# Substitutions in an antibody Fv against a Lachnospiraceae helix-turn-helix

The starting design is an antibody Fv that the model cannot place reliably on its target, a helix-turn-helix protein from a Lachnospiraceae bacterium. All structures and effects here are model predictions, and none has been checked by experiment.

Target: MENITSNLRNVRTEKNISQLELSAKTGISVRCIKYYEALTRIPSLLNAYKLSETLETPITELFPYSDKTT

Starting design: VH: QVQLVQSGAEVKKPGASVKVSCKASGYTFTRYSISWVRQAPGQGLEWMGVIYRGGSTAYAQKLQGRVTMTTDTSTSTAYMELRSLRSDDTAVYYCARRDGLIMDVWGQGTTVTVSS VL: DIQMTQSPSSLSASVGDRVTITCRASEDINNYLSWYQQKPGKAPKLLIYAADKLETGVPSRFSGSGSGTDFTLTISSLQPEDFATYYCQQSYNKYTFGQGTKLEIK

The predicted pose of the binder on its target:
């Protein structure tokens, strides 16, 4: 758990996508997107896939395992 | 040891293109994304864009349409091509490995000079 | 875009001094702030991430603090190798660097 970090906000903003727009495209509430960006909640596997598909970015980029040597 | 080694200095005329290479060693290339940052003479650092794991990209808005970032996983090499060069593109160009939100390993830099 | 403003733009100090450099964001960036060191002719080197976390291999005389809009990098006892330019960088909304603070020998 503490070895996972969230890169979701960074990737979303680099691609110029608002939280509202991401919510509309994924069906995930803005509230949940905020939780996932802050990593106060970990997304379900299904929601991780929805985010990955919408952002065209692998789950491992969005929620990296934070071992510096891997 | 983790290392990024960039191609050598380039002198170009306005309107030309430049392609800078960035060869990675000492880590599993496909497990990290690569960001590109440039620095004009006497100026600060400017983020140009990123190529993510899996190959999708995001570019700084001012460079959109003029820049292409690619990778060759068989040679562990990232490339940045900047087209339609202008004199204000004169800068040192850096590649950097991204580990989440941070750029923890940087290449040595490639000087690109654009002069008429 | 989020603007990052550093203070001072340049600073003269002696070996052994305590040095403080500040960085202000144009909007709340939580703790999404990193500090980099750059020596002439060299690439930047990461020092601090997440506002206050020391990167591996960076001497403990470096420390970071702050959250929201106001951030500080402190060098507790300046060493000869610390004369460089320092940049803050936000990663809350894309990437934006401060204009830099040049630390020179007095």
């Amino acid at each position: 758990m503490e070895n996972i970090t969230s890169n979701l906000r960074n990737v979303r903003t680099e691609k110029n996508i608002s939280q509202l727009e991401l919510s509309a495209k994924t069906g995930i509430s803005v509230r949940c997107i905020k939780y996932y960006e802050a990593l106060t909640r970990i997304p379900s596997l299904l929601n991780a896939y929805k985010l990955s598909e919408t952002l065209e970015t692998p789950i491992t980029e969005l929620f990296p395992y934070s071992d510096k040597t891997t | 040891q983790v290392q990024l080694v960039q191609s050598g200095a380039e002198v170009k005329k306005p309107g030309a293109s430049v392609k800078v290479s960035c060869k990675a060693s000492g880590y599993t290339f496909t497990r990290y994304s690569i960001s590109w940052v440039r620095q004009a003479p006497g100026q600060g650092l400017e983020w140009m864009g990123v190529i993510y794991r899996g190959g999708s990209t995001a570019y700084a808005q001012k460079l959109q349409g003029r820049v292409t970032m690619t990778t060759d996983t068989s040679t562990s090499t990232a490339y940045m091509e900047l087209r339609s060069l202008r004199s204000d593109d004169t800068a040192v160009y850096y590649c950097a490995r991204r580990d989440g939100l941070i750029m923890d390993v940087w290449g040595q830099g490639t000087t690109v000079t654009v002069s008429s | 875009d989020i603007q990052m403003t550093q203070s001072p733009s340049s600073l003269s100090a002696s070996v052994g001094d305590r040095v403080t450099i500040t960085c202000r964001a144009s909007e709340d960036i939580n703790n999404y702030l990193s500090w980099y060191q750059q020596k002439p002719g060299k690439a930047p080197k990461l020092l601090i991430y997440a506002a206050d976390k020391l990167e591996t291999g960076v001497p403990s005389r470096f420390s970071g603090s702050g959250s929201g809009t106001d951030f500080t990098l402190t060098i507790s006892s300046l060493q000869p190798e610390d004369f460089a330019t320092y940049y803050c960088q936000q990663s809350y909304n894309k990437y934006t660097f401060g204009q830099g603070t040049k630390l020179e020998i007095k």

Binder residues are marked HC (heavy chain) or LC (light chain), and unmarked residues belong to the target. Numbering is sequential along each chain. Each mutant is built on and compared with the incumbent, the best design so far.

## 1. CDR-H2 and CDR-H3

HC p.Gly54Ser + HC p.Gly100Leu replaces two glycines with no defined contacts. The pair is predicted to weaken binding. The Fv still has no reliable placement, so contacts cannot explain this, and the starting design stays.

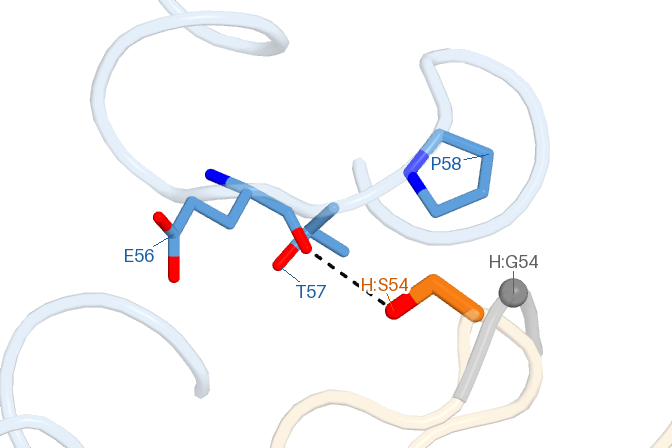
HC p.Gly54Ser near target Glu56, Thr57 and Pro58, with the old side chain gray, the new one orange and the target's residues blue. Each close-up shows one of several predicted models, with close polar atoms joined by dashes; the text counts only contacts that most of the models share.

## 2. CDR-H3 and CDR-L3

HC p.Leu101Pro + LC p.Tyr92Trp also changes residues without established partners. This mutant is more likely to bind, by the model, and becomes the incumbent. LC Trp92 lies against Arg9, Glu37 and Ala38, while HC Pro101 grazes Asn7 and Asn10. A broader ring or a stiffer loop may help the Fv settle.

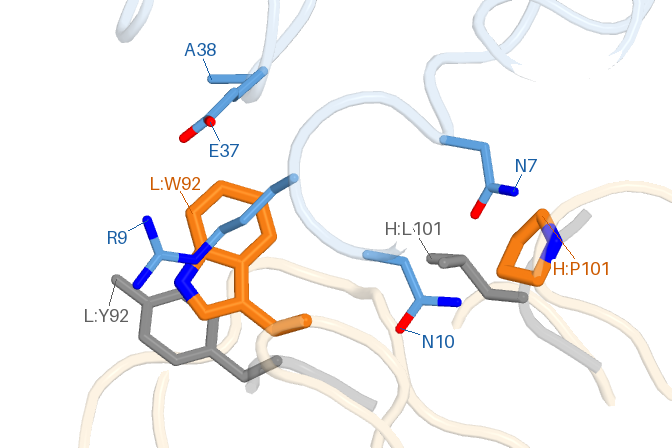
LC p.Tyr92Trp + HC p.Leu101Pro with target Asn7, Arg9, Asn10, Glu37 and Ala38.

## 3. CDR-H2 and CDR-L3

HC p.Arg53Met + LC p.Tyr95Asn removes an arginine that salt-bridges Glu61 and hydrogen-bonds to the Thr60 backbone, and a tyrosine resting on Asn10 and Glu14. Together they are predicted to strengthen binding greatly, and both are carried forward.

HC Met53 lies against Pro58 and Glu61, its backbone hydrogen-bonding to the latter. LC Asn95 hydrogen-bonds to Asn10 and Glu14. HC Arg98 and the LC Ser91 backbone gain bonds to Asn10, though LC Lys94 leaves Glu14. The smaller amide may let a polar network close around this target helix.

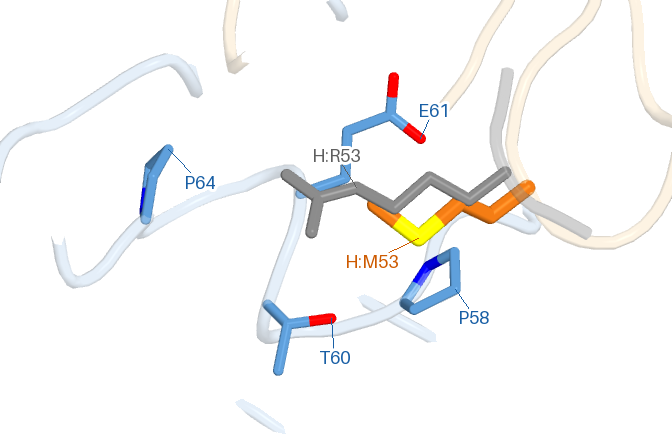
HC p.Arg53Met with target Pro58, Thr60, Glu61 and Pro64.

## 4. CDR-H2 and CDR-L3

HC p.Met53Arg + LC p.Asn95Arg puts positive charges in place of the methionine at Pro58 and Glu61 and the amide bonded to Asn10 and Glu14. By the model, the mutant is much less likely to bind and is dropped.

HC Arg53 salt-bridges Glu61 and LC Arg95 salt-bridges Glu14, but contact with Pro58 disappears. HC Ala58 also leaves Lys15, and HC Pro101 leaves Asn7. Charge pairing apparently does not repay the poorer fit.

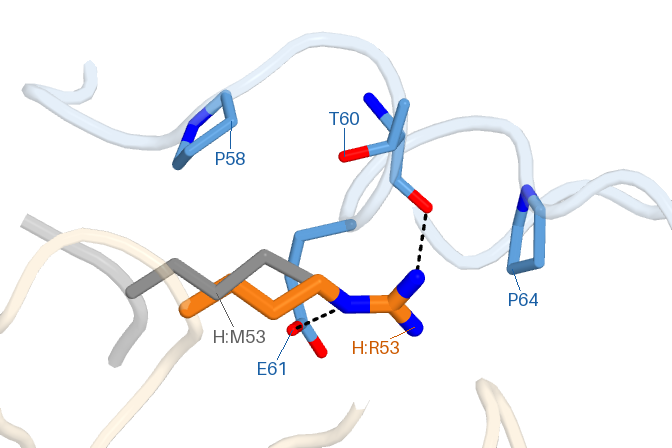
HC p.Met53Arg with target Pro58, Thr60, Glu61 and Pro64.

## 5. CDR-H3 and CDR-L3

HC p.Arg98Asn + LC p.Asn95Tyr alters two residues that both hold Asn10 and Glu14, the arginine using a salt bridge for Glu14. Binding is predicted to weaken sharply, and the incumbent stands. No dependable pose remains, plausibly because asparagine lacks arginine's reach and charge while tyrosine crowds the site.

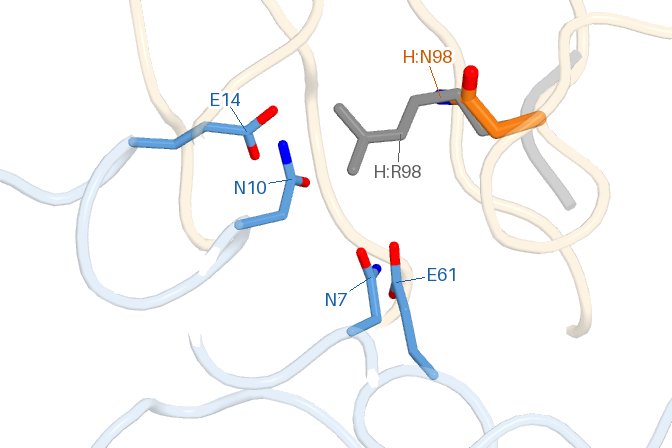
HC p.Arg98Asn laid onto the incumbent's pose, with target Asn7, Asn10, Glu14 and Glu61.

## 6. CDR-H1 and CDR-H2

In HC p.Ser33Asn + HC p.Tyr52Glu, the outgoing serine hydrogen-bonds to Glu61. The tyrosine nestles among Val11, Lys15, Thr57 and Glu61 and hydrogen-bonds to Glu14. The model rates this mutant far less likely to bind, so it is discarded. Its placement becomes uncertain, perhaps because an acid between Glu14 and Glu61 brings repulsion and cannot replace the ring.

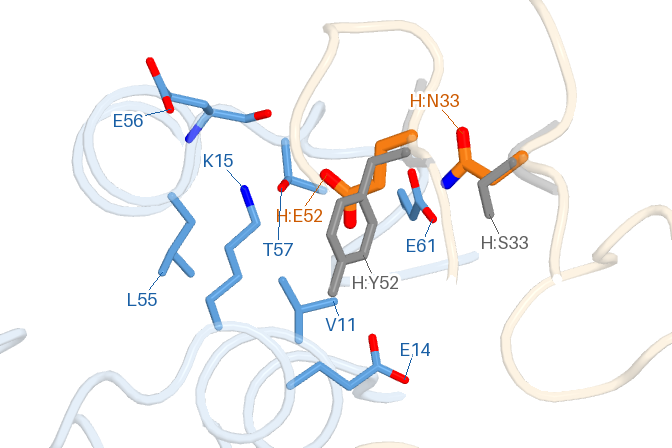
HC p.Tyr52Glu + HC p.Ser33Asn laid onto the incumbent's pose, with target Val11, Glu14, Lys15, Leu55, Glu56, Thr57 and Glu61.

## 7. CDR-H2 and CDR-L3

HC p.Met53Pro + LC p.Asn95Arg again replaces the partners of Pro58 and Glu61 and of Asn10 and Glu14. It is predicted to weaken binding and is not kept.

HC Pro53 still touches Pro58 but, having no backbone NH, loses the Glu61 bond. LC Arg95 salt-bridges Glu14 and HC Arg98 gains a bridge to Glu61, while LC Trp92 loses its backbone bond to Arg9. The setback is smaller than in mutant 4, which differs only at HC 53, suggesting that nonpolar contact with Pro58 suits this position better than charge.

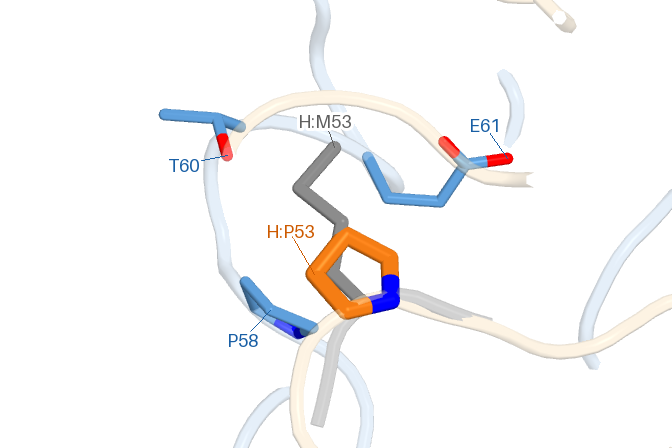
HC p.Met53Pro with target Pro58, Thr60 and Glu61.

## 8. CDR-H2 and CDR-H3

HC p.Met53Trp + HC p.Arg98Tyr swaps in aromatics for the methionine on Pro58 and Glu61 and the arginine holding Asn10 and Glu14. A large predicted weakening of binding leaves the incumbent in place. The model finds no settled arrangement; the missing salt bridge, the added bulk or both could be responsible.

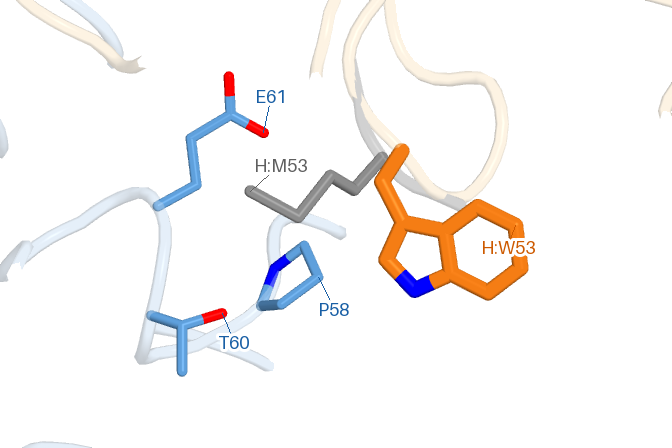
HC p.Met53Trp laid onto the incumbent's pose, with target Pro58, Thr60 and Glu61.

## 9. CDR-H2 and CDR-L1

HC p.Tyr52Asp + LC p.Tyr32Trp changes the tyrosine between Glu14 and Glu61 and another that hydrogen-bonds to the Ser6 backbone. The result is much less likely to bind, by the model, and is set aside. As in mutant 6, an acid at HC 52 accompanies loss of a defined pose, although the tryptophan may contribute.

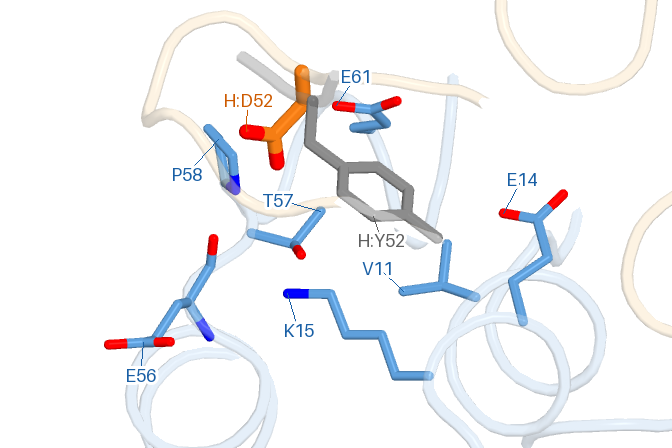
HC p.Tyr52Asp laid onto the incumbent's pose, with target Val11, Glu14, Lys15, Glu56, Thr57, Pro58 and Glu61.

## 10. CDR-H2 and CDR-H3

HC p.Tyr52Phe + HC p.Arg98His removes the hydroxyl and the guanidinium that both engage Glu14. This is predicted to weaken binding markedly, and neither substitution is retained.

The Fv shifts: HC Phe52 now meets Asn7, Asn10 and Glu61, and HC His98 has no lasting partner. New hydrogen bonds form to Glu61 and Ser66, but HC Ser33, HC Trp47 and HC Met53 leave Glu61, Glu14 and Pro58, respectively. The bonds to Glu14 probably help fix the orientation.

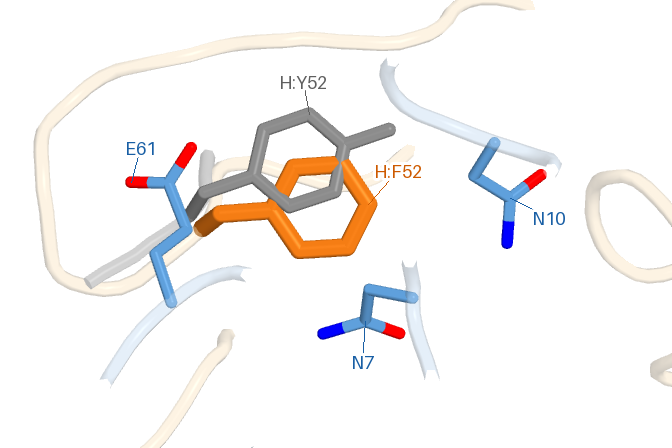
HC p.Tyr52Phe with target Asn7, Asn10 and Glu61, the incumbent laid onto the new pose.

## 11. CDR-H2 and CDR-L2

HC p.Ala58Tyr + LC p.Glu55Arg enlarges an alanine tucked against Glu14 and Lys15 and reverses a charge paired with Lys68. By the model, binding becomes far less likely, so the incumbent remains. The mutant has no clear placement, which could reflect crowding by the ring or repulsion from Lys68.

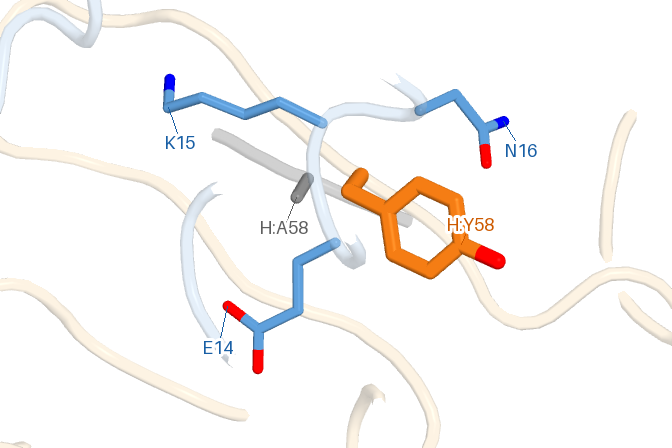
HC p.Ala58Tyr with target Glu14, Lys15 and Asn16.

## 12. CDR-L1 and CDR-L3

LC p.Tyr32Ile + LC p.Trp92Tyr replaces the tyrosine bonded to the Ser6 backbone and the tryptophan lying on Arg9 and Glu37. The combination is predicted to strengthen binding and becomes the incumbent.

LC Ile32 makes no persistent contact. LC Tyr92, the starting residue, keeps the packing and backbone bond to Arg9, and HC Ser56 gains contact with Glu56. The Lys68 salt bridge, the HC Pro101 contact with Asn7 and the LC Ser91 bond to Asn10 all go. The contacts do not readily explain the improvement.

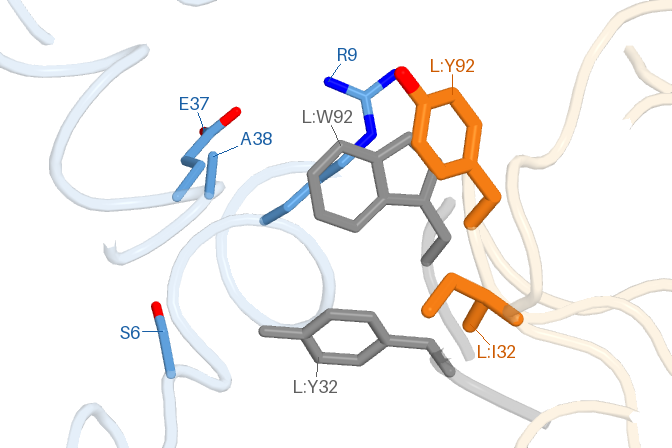
LC p.Trp92Tyr + LC p.Tyr32Ile with target Ser6, Arg9, Glu37 and Ala38.

## 13. CDR-H2 and CDR-L3

HC p.Gly54Phe + LC p.Tyr92Met changes a glycine that skims Pro58 and the tyrosine on Arg9. The model makes this mutant much less likely to bind, and it is rejected.

HC Phe54 rests on Pro58, and LC Met92 touches Arg9 without the backbone bond. The backbones of LC Ser91 and LC Lys94 gain bonds to Asn10. Arg9 may prefer a ring, or CDR-H2 may need glycine's flexibility.

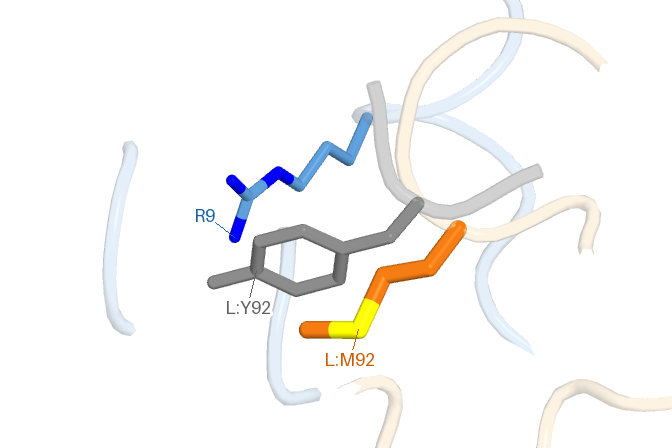
LC p.Tyr92Met with target Arg9.

## 14. CDR-H2 and CDR-L3

HC p.Ala58Gln + LC p.Ser91Leu enlarges the alanine beside Glu14 and Lys15 and a serine that brushes Asn10. Binding is predicted to weaken severely, and the pair is dropped. The pose is no longer dependable. Together with mutant 11, this suggests little room at HC 58, though neither mutant isolates that position.

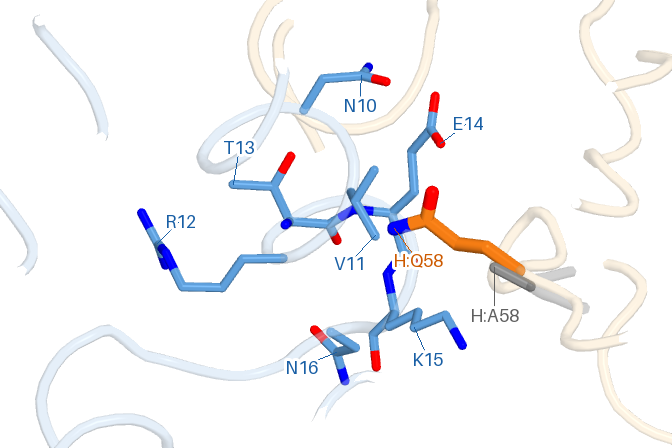
HC p.Ala58Gln laid onto the incumbent's pose, with target Asn10, Val11, Arg12, Thr13, Glu14, Lys15 and Asn16.

## 15. CDR-H1 and CDR-H3

HC p.Ser33Arg + HC p.Arg98Leu replaces the serine bonded to Glu61 and the arginine bonded to Asn10 and Glu14. This mutant is far less likely to bind, by the model, and the incumbent holds. No firm placement emerges. Leucine cannot make those polar bonds, and arginine may be too large for HC 33.

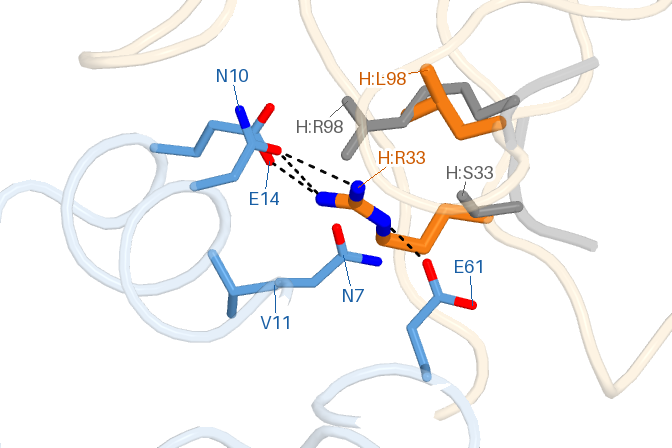
HC p.Ser33Arg + HC p.Arg98Leu with target Asn7, Asn10, Val11, Glu14 and Glu61.

## The best design and what the target favors

Mutant 12 is the best overall, with a confidently modelled interface and much stronger predicted binding than the start. It carries HC p.Arg53Met + HC p.Leu101Pro + LC p.Tyr32Ile + LC p.Tyr95Asn.

Final design: VH: QVQLVQSGAEVKKPGASVKVSCKASGYTFTRYSISWVRQAPGQGLEWMGVIYMGGSTAYAQKLQGRVTMTTDTSTSTAYMELRSLRSDDTAVYYCARRDGPIMDVWGQGTTVTVSS VL: DIQMTQSPSSLSASVGDRVTITCRASEDINNILSWYQQKPGKAPKLLIYAADKLETGVPSRFSGSGSGTDFTLTISSLQPEDFATYYCQQSYNKNTFGQGTKLEIK

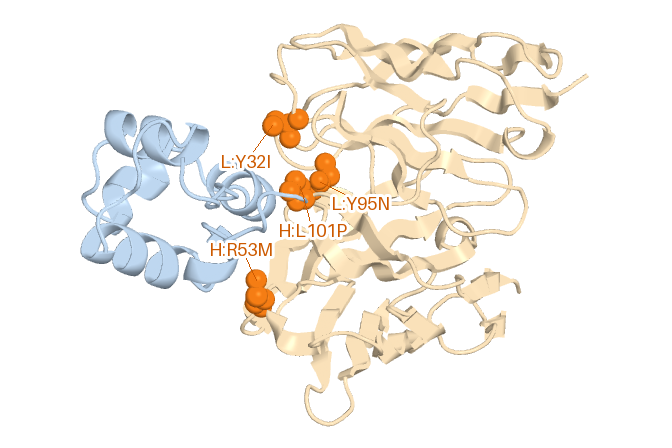
The final complex, with the target pale blue, the binder pale orange and side chains that differ from the start as orange spheres.

Substitutions always came in pairs, so preferences at single positions are inferences. The predictions favor surrounding helical Glu14 with a tyrosine at HC 52, a small amide at LC 95 and an arginine at HC 98 that also reaches Asn10. Framework HC Trp47 and a small HC Ala58 pack alongside.

Around Pro58 and Glu61, they favor a flexible nonpolar side chain with a free backbone NH at HC 53, glycine at HC 54 and serine at HC 33. HC Ser56 bonds to Lys15 and the Glu56 backbone. CDR-L3 supplies an aromatic at LC 92 for Arg9, with LC Asn93 against Thr13 and LC Lys94 holding Thr13 and Asn16, while HC Pro101 meets Asn10.

The predictions argue against acids at HC 52, replacing HC Arg98, bulk at HC 33 or HC 58, and arginines at HC 53 or LC 95, even where these form salt bridges with the target's glutamates.